Design review of a minibinder against a Nocardioides DUF1876 domain-containing protein

The binder covered a stretch of helix on the target, a DUF1876 domain-containing protein from Nocardioides, together with the neighbouring strand. This surface mixed acidic and basic side chains with an exposed tryptophan, and the 93-residue helical binder met it with its first, third and fourth helices. All structures and binding effects described here were computed, and none should be taken as an experimental result.

Target sequence: MKDKTWNVTIAIHEDGDDTHVDAVLELDNKLEVRGRGMSRRNPRDDSEPLIGDELAAARALSDLAHQLLSRAAWDIEAKTHVPAKSLAL

Starting binder, the initial lead: NEEEDEEILKFFEDMENRIMAGEEVSDKEFISFLKRARKKVEKGGLSLSTLYRLASSASRMARLMGAEKSEEYKKERDELRRLLLELIREKLQ

This is the structural model for those sequences.
């Protein structure tokens, strides 16, 4: 049995009413998978910064999952020469 | 070489940032971007890490732009995808 641990770093950047998040998964020393998310506060969303952070981070993590799945499909297609039809470009 | 990798990464990043910021990018403009992207990738010499980053960026932009229905869009999307896959495959050998 072989256990592996991956690390995901969630970097949150607040700029006024905008929050931008990078979710970075380290696969090895040379390769990463990145998800990106953002949110923009408006009057109806309350001025609480934490809510914007949560939304942007959730979007970044959702993007990361999609990007990881896409990476897996690219790597499978590259190795097997069988088209992975579900890839968005 | 590193300079060429950085140039094409910035080319993709600039369009991606516009789309993520909510700027309107017409289907015609995005198709033009895809054509230019393919020409730049065809020059070769890109590292595996860069190729993966370009593929990731293109996928994100396509998802954010929404479903595109034109045959020209589908053609350019598929050609860029095929080229990136080919180059990645070569690097993994």
């Amino acid at each position: 049995m072989k256990d592996k641990t991956w690390n995901v770093t969630i970097a949150i950047h607040e700029d006024g009413d905008d929050t931008h998040v990078d979710a970075v998964l380290e696969l090895d020393n040379k390769l990463e998978v990145r998800g990106r998310g953002m949110s923009r506060r408006n009057p109806r969303d309350d001025s609480e910064p934490l809510i914007g952070d949560e939304l942007a981070a959730a979007r970044a993590l959702s993007d990361l999952a999609h990007q990881l799945l896409s990476r897996a499909a690219w790597d499978i297609e590259a190795k097997t020469h069988v088209p992975a039809k579900s890839l968005a470009l | 070489n590193e300079e060429e990798d950085e140039e094409i990464l910035k080319f993709f990043e600039d369009m991606e940032n516009r789309i993520m910021a909510g700027e309107e990018v017409s289907d015609k403009e995005f198709i033009s971007f895809l054509k230019r992207a393919r020409k730049k990738v065809e020059k070769g010499g890109l590292s595996l890490s860069t190729l993966y980053r370009l593929a990731s960026s293109a996928s994100r932009m396509a998802r954010l732009m929404g479903a595109e229905k034109s045959e020209e869009y589908k053609k350019e999307r598929d050609e860029l995808r095929r080229l990136l896959l080919e180059l990645i495959r070569e690097k993994l050998q």

The first candidate changed arginine 77 to lysine and arginine 89 to lysine, both in helix 4. Arg77 had rested on target Leu89, while Arg89 had hydrogen-bonded to target His81 and the backbone of Glu77 and Ala78. Predicted binding was essentially unchanged, and the lead stayed. Lys77 made no stable contact, and Lys89 lost the backbone bonds but still reached target Ala78 and His81. A long, positive side chain apparently sufficed at 89.

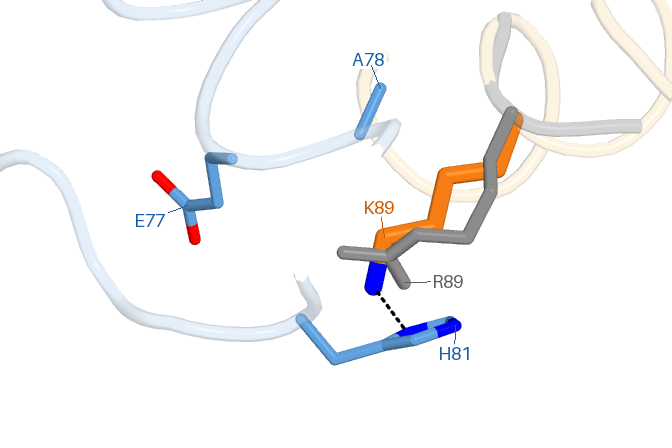
Arginine 89 to lysine beside target Glu77, Ala78 and His81, with the old side chain gray, the new one orange and target residues blue. The close-ups each come from a single predicted structure, whose polar contacts are dashed; the text goes by what most predictions agree on, which may be fewer bonds.

Next came leucine 80 to methionine and arginine 81 to glutamine. Leu80 had grazed target Leu89, and Arg81 had lain against target Trp74, Leu87 and Leu89, forming a salt bridge with Glu77. The pair was expected to make little difference and was not kept. Met80 was free of the target and Gln81 only brushed Trp74, suggesting that the contacts of Arg81 were dispensable.

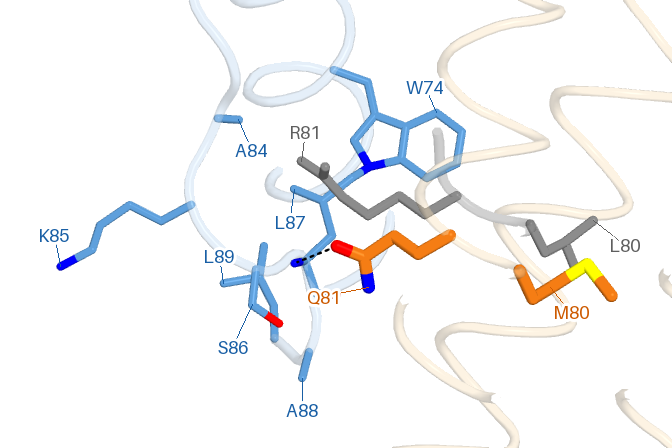
Arginine 81 to glutamine and leucine 80 to methionine, with target Trp74, Leu87 and Leu89.

Another candidate combined asparagine 17 to glutamine in helix 1 with arginine 60 to threonine in helix 3. Asn17 had hydrogen-bonded to target Arg36. Arg60 had bridged the target's strand and helix, bonding to the Arg34 backbone, leaning on Arg36 and pairing with Asp63. These mutations were expected to hurt binding. Gln17 lost its hold and Thr60 merely skimmed target His66, so losses at either position could have been responsible.

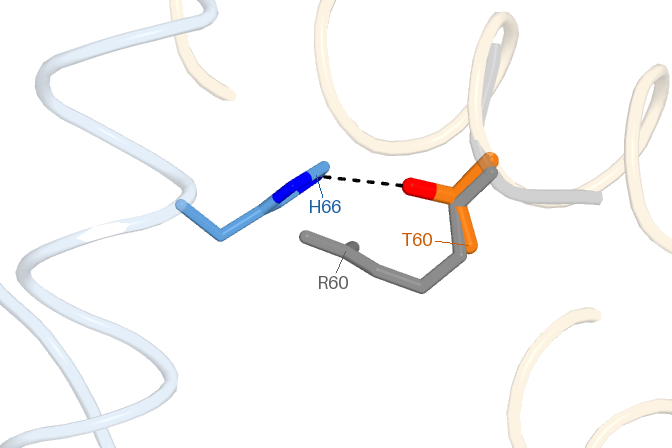
Arginine 60 to threonine near target His66, with the old binder laid onto the new pose.

Glutamate 16 to tryptophan was then paired with arginine 60 to glutamate. Glu16 had formed a salt bridge with target Arg36, as Arg60 had with Asp63. Binding was expected to suffer badly, and no reliable bound structure emerged. Plausibly, removing both charge pairs and setting an acid near target Asp63 spoiled the electrostatic match.

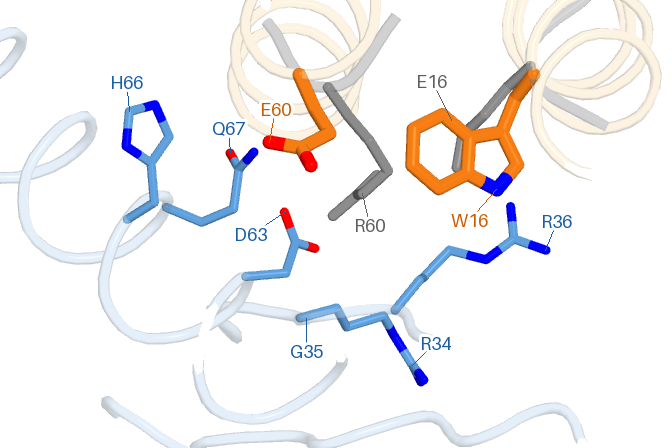
Arginine 60 to glutamate and glutamate 16 to tryptophan, laid onto the earlier pose near target Arg34, Arg36 and Asp63.

The following candidate carried methionine 20 to glutamine, tyrosine 52 to glutamate and arginine 81 to tryptophan. Met20 had covered target Arg36 and Met38, Tyr52 had lain on Leu31 and Arg71 while hydrogen-bonding to Asp75, and Arg81 had sat by Trp74 and Glu77. The set was expected to hurt greatly. The model could not place the binder with confidence. Lost nonpolar packing and an acid facing target Asp75 were possible causes, though the mutations were not separated.

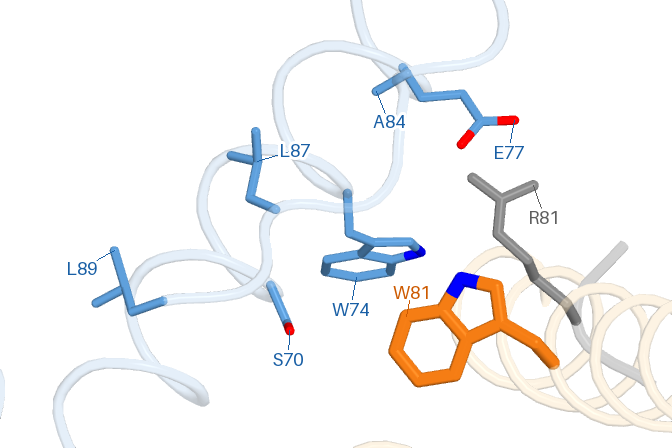
Arginine 81 to tryptophan, with target Trp74, Glu77, Leu87 and Leu89.

Glutamate 16 to isoleucine and leucine 85 to valine altered the partner of target Arg36 and a helix 4 residue nestled against Trp74, Glu77 and Ala78. Together they were expected to hurt. Ile16 hardly reached Arg36, although binder Glu13 took up a salt bridge there. Val85 kept the same neighbours, but binder Ile88 slipped off Trp74. Less negative charge near the strand or thinner packing on the tryptophan may have explained the result.

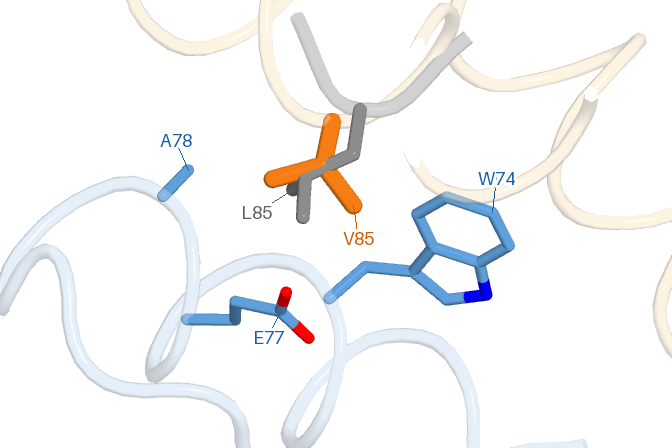
Leucine 85 to valine against target Trp74, Glu77 and Ala78.

Arginine 77 to asparagine and leucine 80 to arginine replaced residues whose only partner had been target Leu89. The expected effect on binding was harmful. Neither new side chain held the target, and binder Arg81 also left Leu89. Similar losses had been tolerated earlier, so the contacts did not explain this outcome.

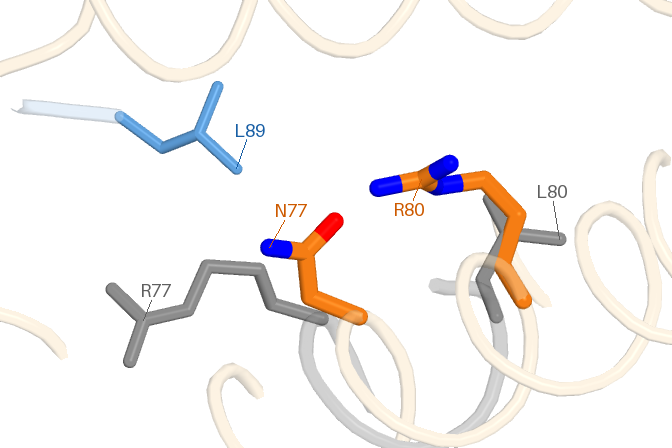
Arginine 77 to asparagine and leucine 80 to arginine, near target Leu89.

Arginine 60 to glycine and arginine 89 to methionine changed the partner of target Asp63 and the residue bonded to the backbone of target Glu77 and Ala78. This was expected to hurt severely, and the binding arrangement became uncertain. Neither replacement could offer arginine's charge or side-chain hydrogen bonds, and glycine may also have loosened helix 3.

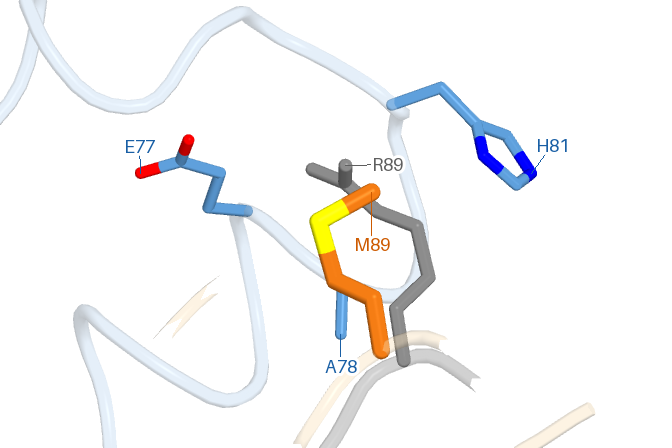
Arginine 89 to methionine, with target Glu77, Ala78 and His81.

Within helix 3, a candidate changed serine 49 to glutamine and serine 56 to glycine. Ser49 had only grazed target Leu31, and Ser56 had hydrogen-bonded to Gln67. The pair was expected to help, and this became the current lead. Gln49 lay against target Leu31 and bonded to the Glu32 backbone, while Gly56 bonded to Gln67 through its own backbone. Glutamine's reach probably secured the strand, and glycine may have allowed a closer approach, but their shares were unknown.

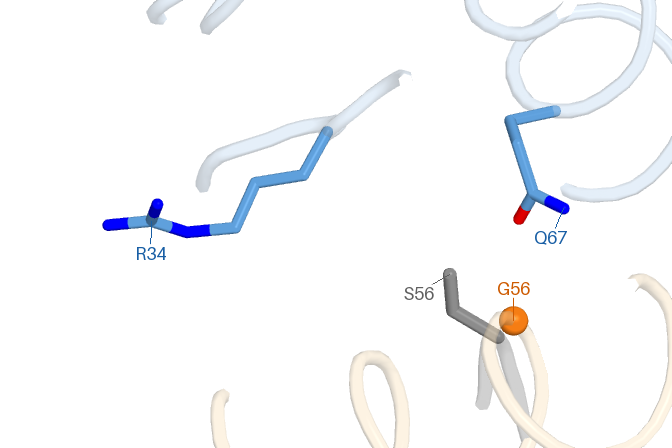
Serine 56 to glycine, with target Arg34 and Gln67.

On that background came glutamate 16 to aspartate and lysine 40 to arginine. Glu16 had paired with target Arg36, whereas Lys40 in helix 2 had no steady partner. These too were expected to help, and both passed into the current lead. Asp16 only just reached Arg36, and Arg40 stayed off the target. Elsewhere, binder Glu13 paired with Arg36, Asn17 met Met38 and Ser59 bonded to Trp74, while Arg60 lost its backbone bond. A shorter acid may have let the interface resettle while preserving charge, though the contacts gave no clear answer.

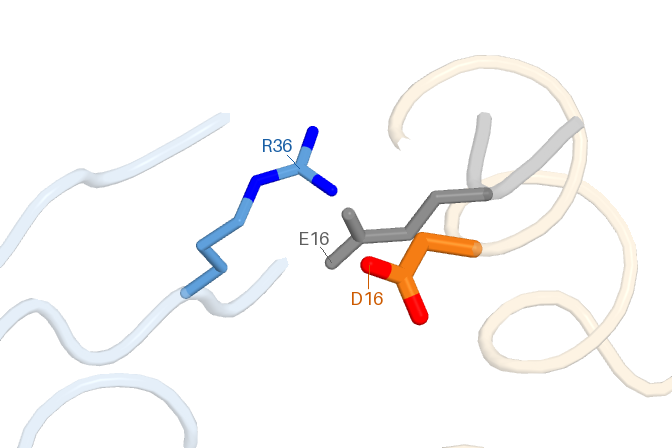
Glutamate 16 to aspartate beside target Arg36.

Tyrosine 52 to glutamate returned alongside serine 59 to proline and isoleucine 88 to methionine. Tyr52 had spanned target Leu31, Arg71 and Asp75, Ser59 had hydrogen-bonded to Ser70 and Trp74, and Ile88 had brushed Trp74. The combination was expected to do major harm, and it yielded no dependable model of the complex. Suspicion again fell on Glu52, but a proline inside helix 3 could have been just as disruptive.

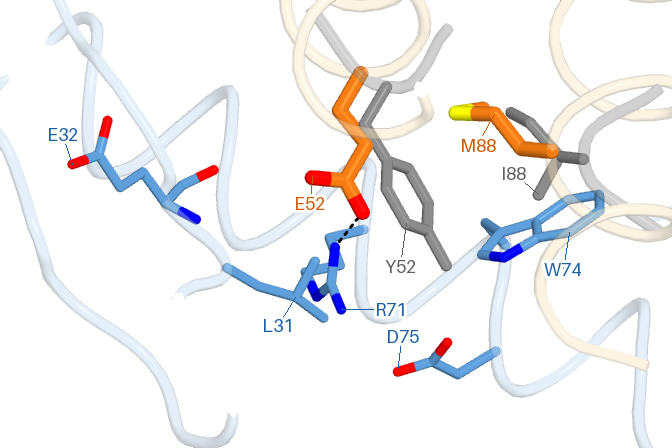
Tyrosine 52 to glutamate and isoleucine 88 to methionine, with target Leu31, Arg71, Trp74 and Asp75.

Alanine 55 to arginine was tried with arginine 89 to leucine. Ala55 had sat against target Trp74, and Arg89 had engaged Glu77, Ala78 and His81. They were expected to hurt considerably. Arg55 reached target Gln67, Ser70 and Trp74, but Leu89 retained only Ala78, and binder Gln49 came off Leu31. Bulk at 55 may have displaced helix 3, compounding the lost hydrogen bonds at 89.

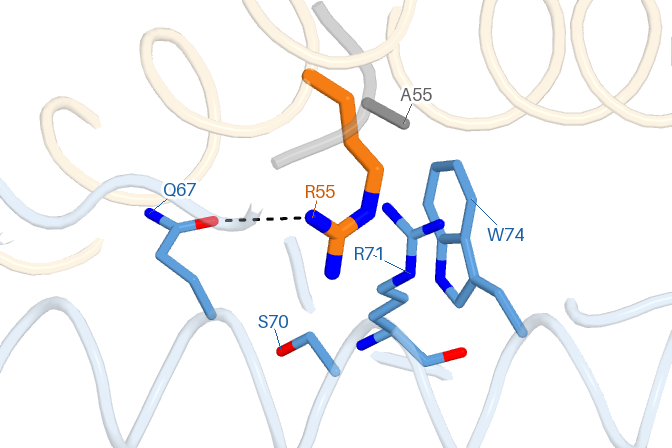
Alanine 55 to arginine among target Gln67, Ser70, Arg71 and Trp74.

Glutamate 13 to valine and arginine 89 to asparagine addressed opposite ends of the interface, where Glu13 had paired with target Arg36 and Arg89 had bonded to the end of the target helix. The changes were expected to hurt. Val13 scarcely met Arg36, Asn89 lay on target Trp74 instead, and binder Tyr52 lost its bond to Asp75. Both replacements were probably too short and lacked the charge to fill the former roles.

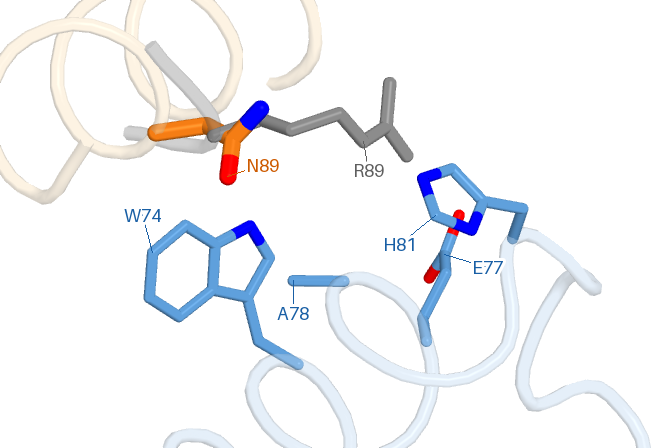
Arginine 89 to asparagine, with target Trp74, Glu77, Ala78 and His81.

A further candidate brought together asparagine 17 to aspartate, serine 59 to aspartate and alanine 62 to lysine. Asn17 had touched target Arg36 and Met38, Ser59 had bonded to Ser70 and Trp74, and Ala62 had skimmed Leu89. The trio was expected to help and was carried into the current lead. Asp17 formed a salt bridge with Arg36, Asp59 kept the hydrogen bonds while nestling against Ser70, and Lys62 found no steady partner. Carboxylates likely suited the arginine and these hydrogen-bond donors, although no mutation was tested alone.

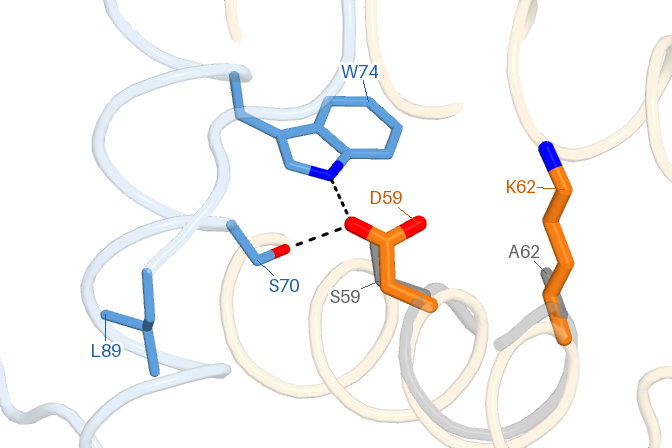
Serine 59 to aspartate and alanine 62 to lysine, with target Ser70, Trp74 and Leu89.

Aspartate 17 to tryptophan and aspartate 59 to tryptophan then replaced those partners of target Arg36, Ser70 and Trp74. This exchange was expected to hurt. Trp17 spread over target His20, Arg36, Gly37 and Met38, and Trp59 turned to His66. The added surface apparently did not repay the lost salt bridge and hydrogen bonds.

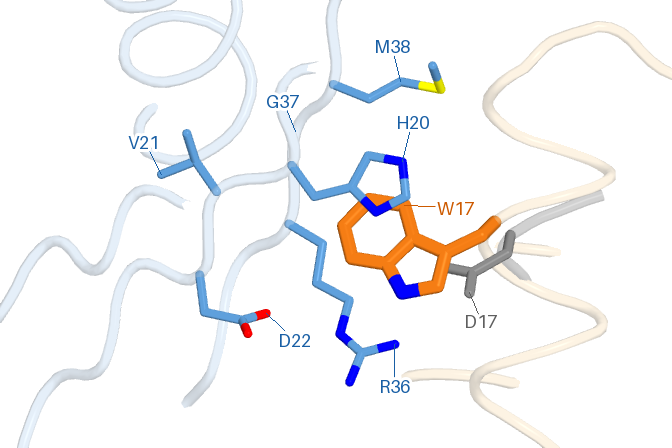
Aspartate 17 to tryptophan, with target His20, Arg36, Gly37 and Met38.

Glutamate 13 to histidine came with alanine 55 to phenylalanine, at positions that had rested on target Arg36 and Trp74 respectively. Binding was expected to be hurt substantially. His13 hydrogen-bonded to Arg36, but Phe55 found no stable contact and binder Tyr52 parted from Asp75. As with arginine, a large residue at 55 seemed to unsettle helix 3, though the charge lost at 13 may also have mattered.

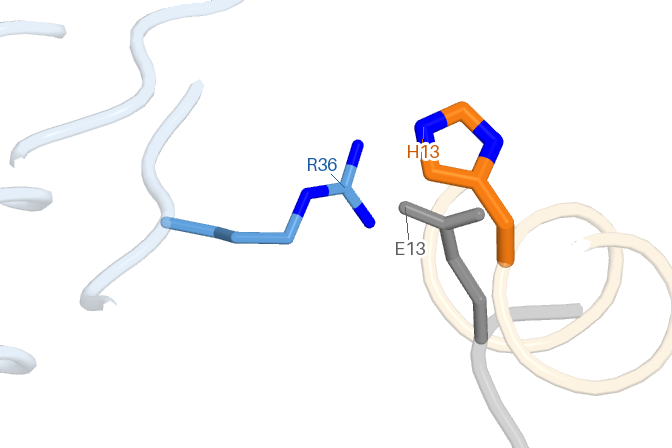
Glutamate 13 to histidine beside target Arg36.

Aspartate 16 to tyrosine and methionine 20 to tyrosine both fell in helix 1. In the current lead, Asp16 had formed a salt bridge with target Arg36, and Met20 had covered Arg36, Gly37 and Met38. The tyrosines were expected to hurt. Tyr16 lay on Arg36 and bonded to its backbone, while Tyr20 shifted to target Met38 and Arg59. Once more, giving up an acid at 16 was a plausible cause.

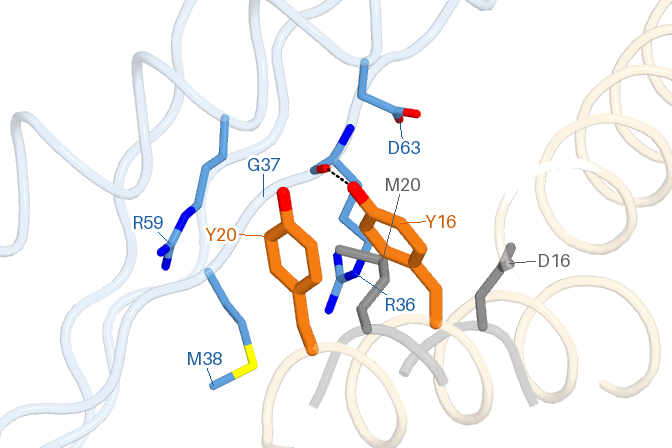
Methionine 20 to tyrosine and aspartate 16 to tyrosine, with target Arg36, Gly37, Met38 and Arg59.

The best design overall was therefore the lead carrying Asp16, Asp17, Arg40, Gln49, Gly56, Asp59 and Lys62. It was predicted to bind far better than the starting binder, with a confidently modelled interface.

Final sequence: NEEEDEEILKFFEDMDDRIMAGEEVSDKEFISFLKRARKRVEKGGLSLQTLYRLAGSADRMKRLMGAEKSEEYKKERDELRRLLLELIREKLQ

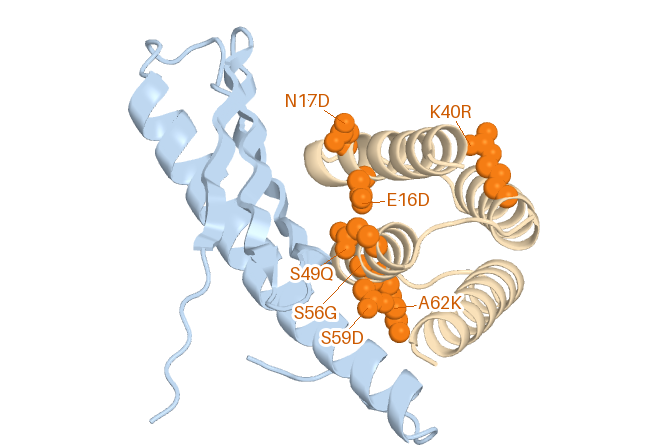
The final complex, with the target pale blue, the binder pale orange and side chains that differ from the start as orange spheres.

Although mutations were always assessed in groups, the predictions favored a consistent pattern. Target Arg36 was best met by acids at binder positions 13, 16 and 17, with Met20 lying along the strand. On helix 3, they favored Gln49 reaching the Glu32 backbone, aromatic Tyr52 across Leu31, Arg71 and Asp75, small residues at 55 and 56, Asp59 toward Ser70 and Trp74, and Arg60 facing Asp63. Binder Arg63 also paired with Asp63 but was never varied. On helix 4, Leu84, Leu85 and Ile88 supplied nonpolar cover for target Trp74, and position 89 suited arginine or lysine, while 81 tolerated glutamine. The predictions disfavored candidates with bulk at 55, an acid at 52 or 60, proline in helix 3, an uncharged residue at 89, or nonpolar and aromatic replacements for the acids around target Arg36.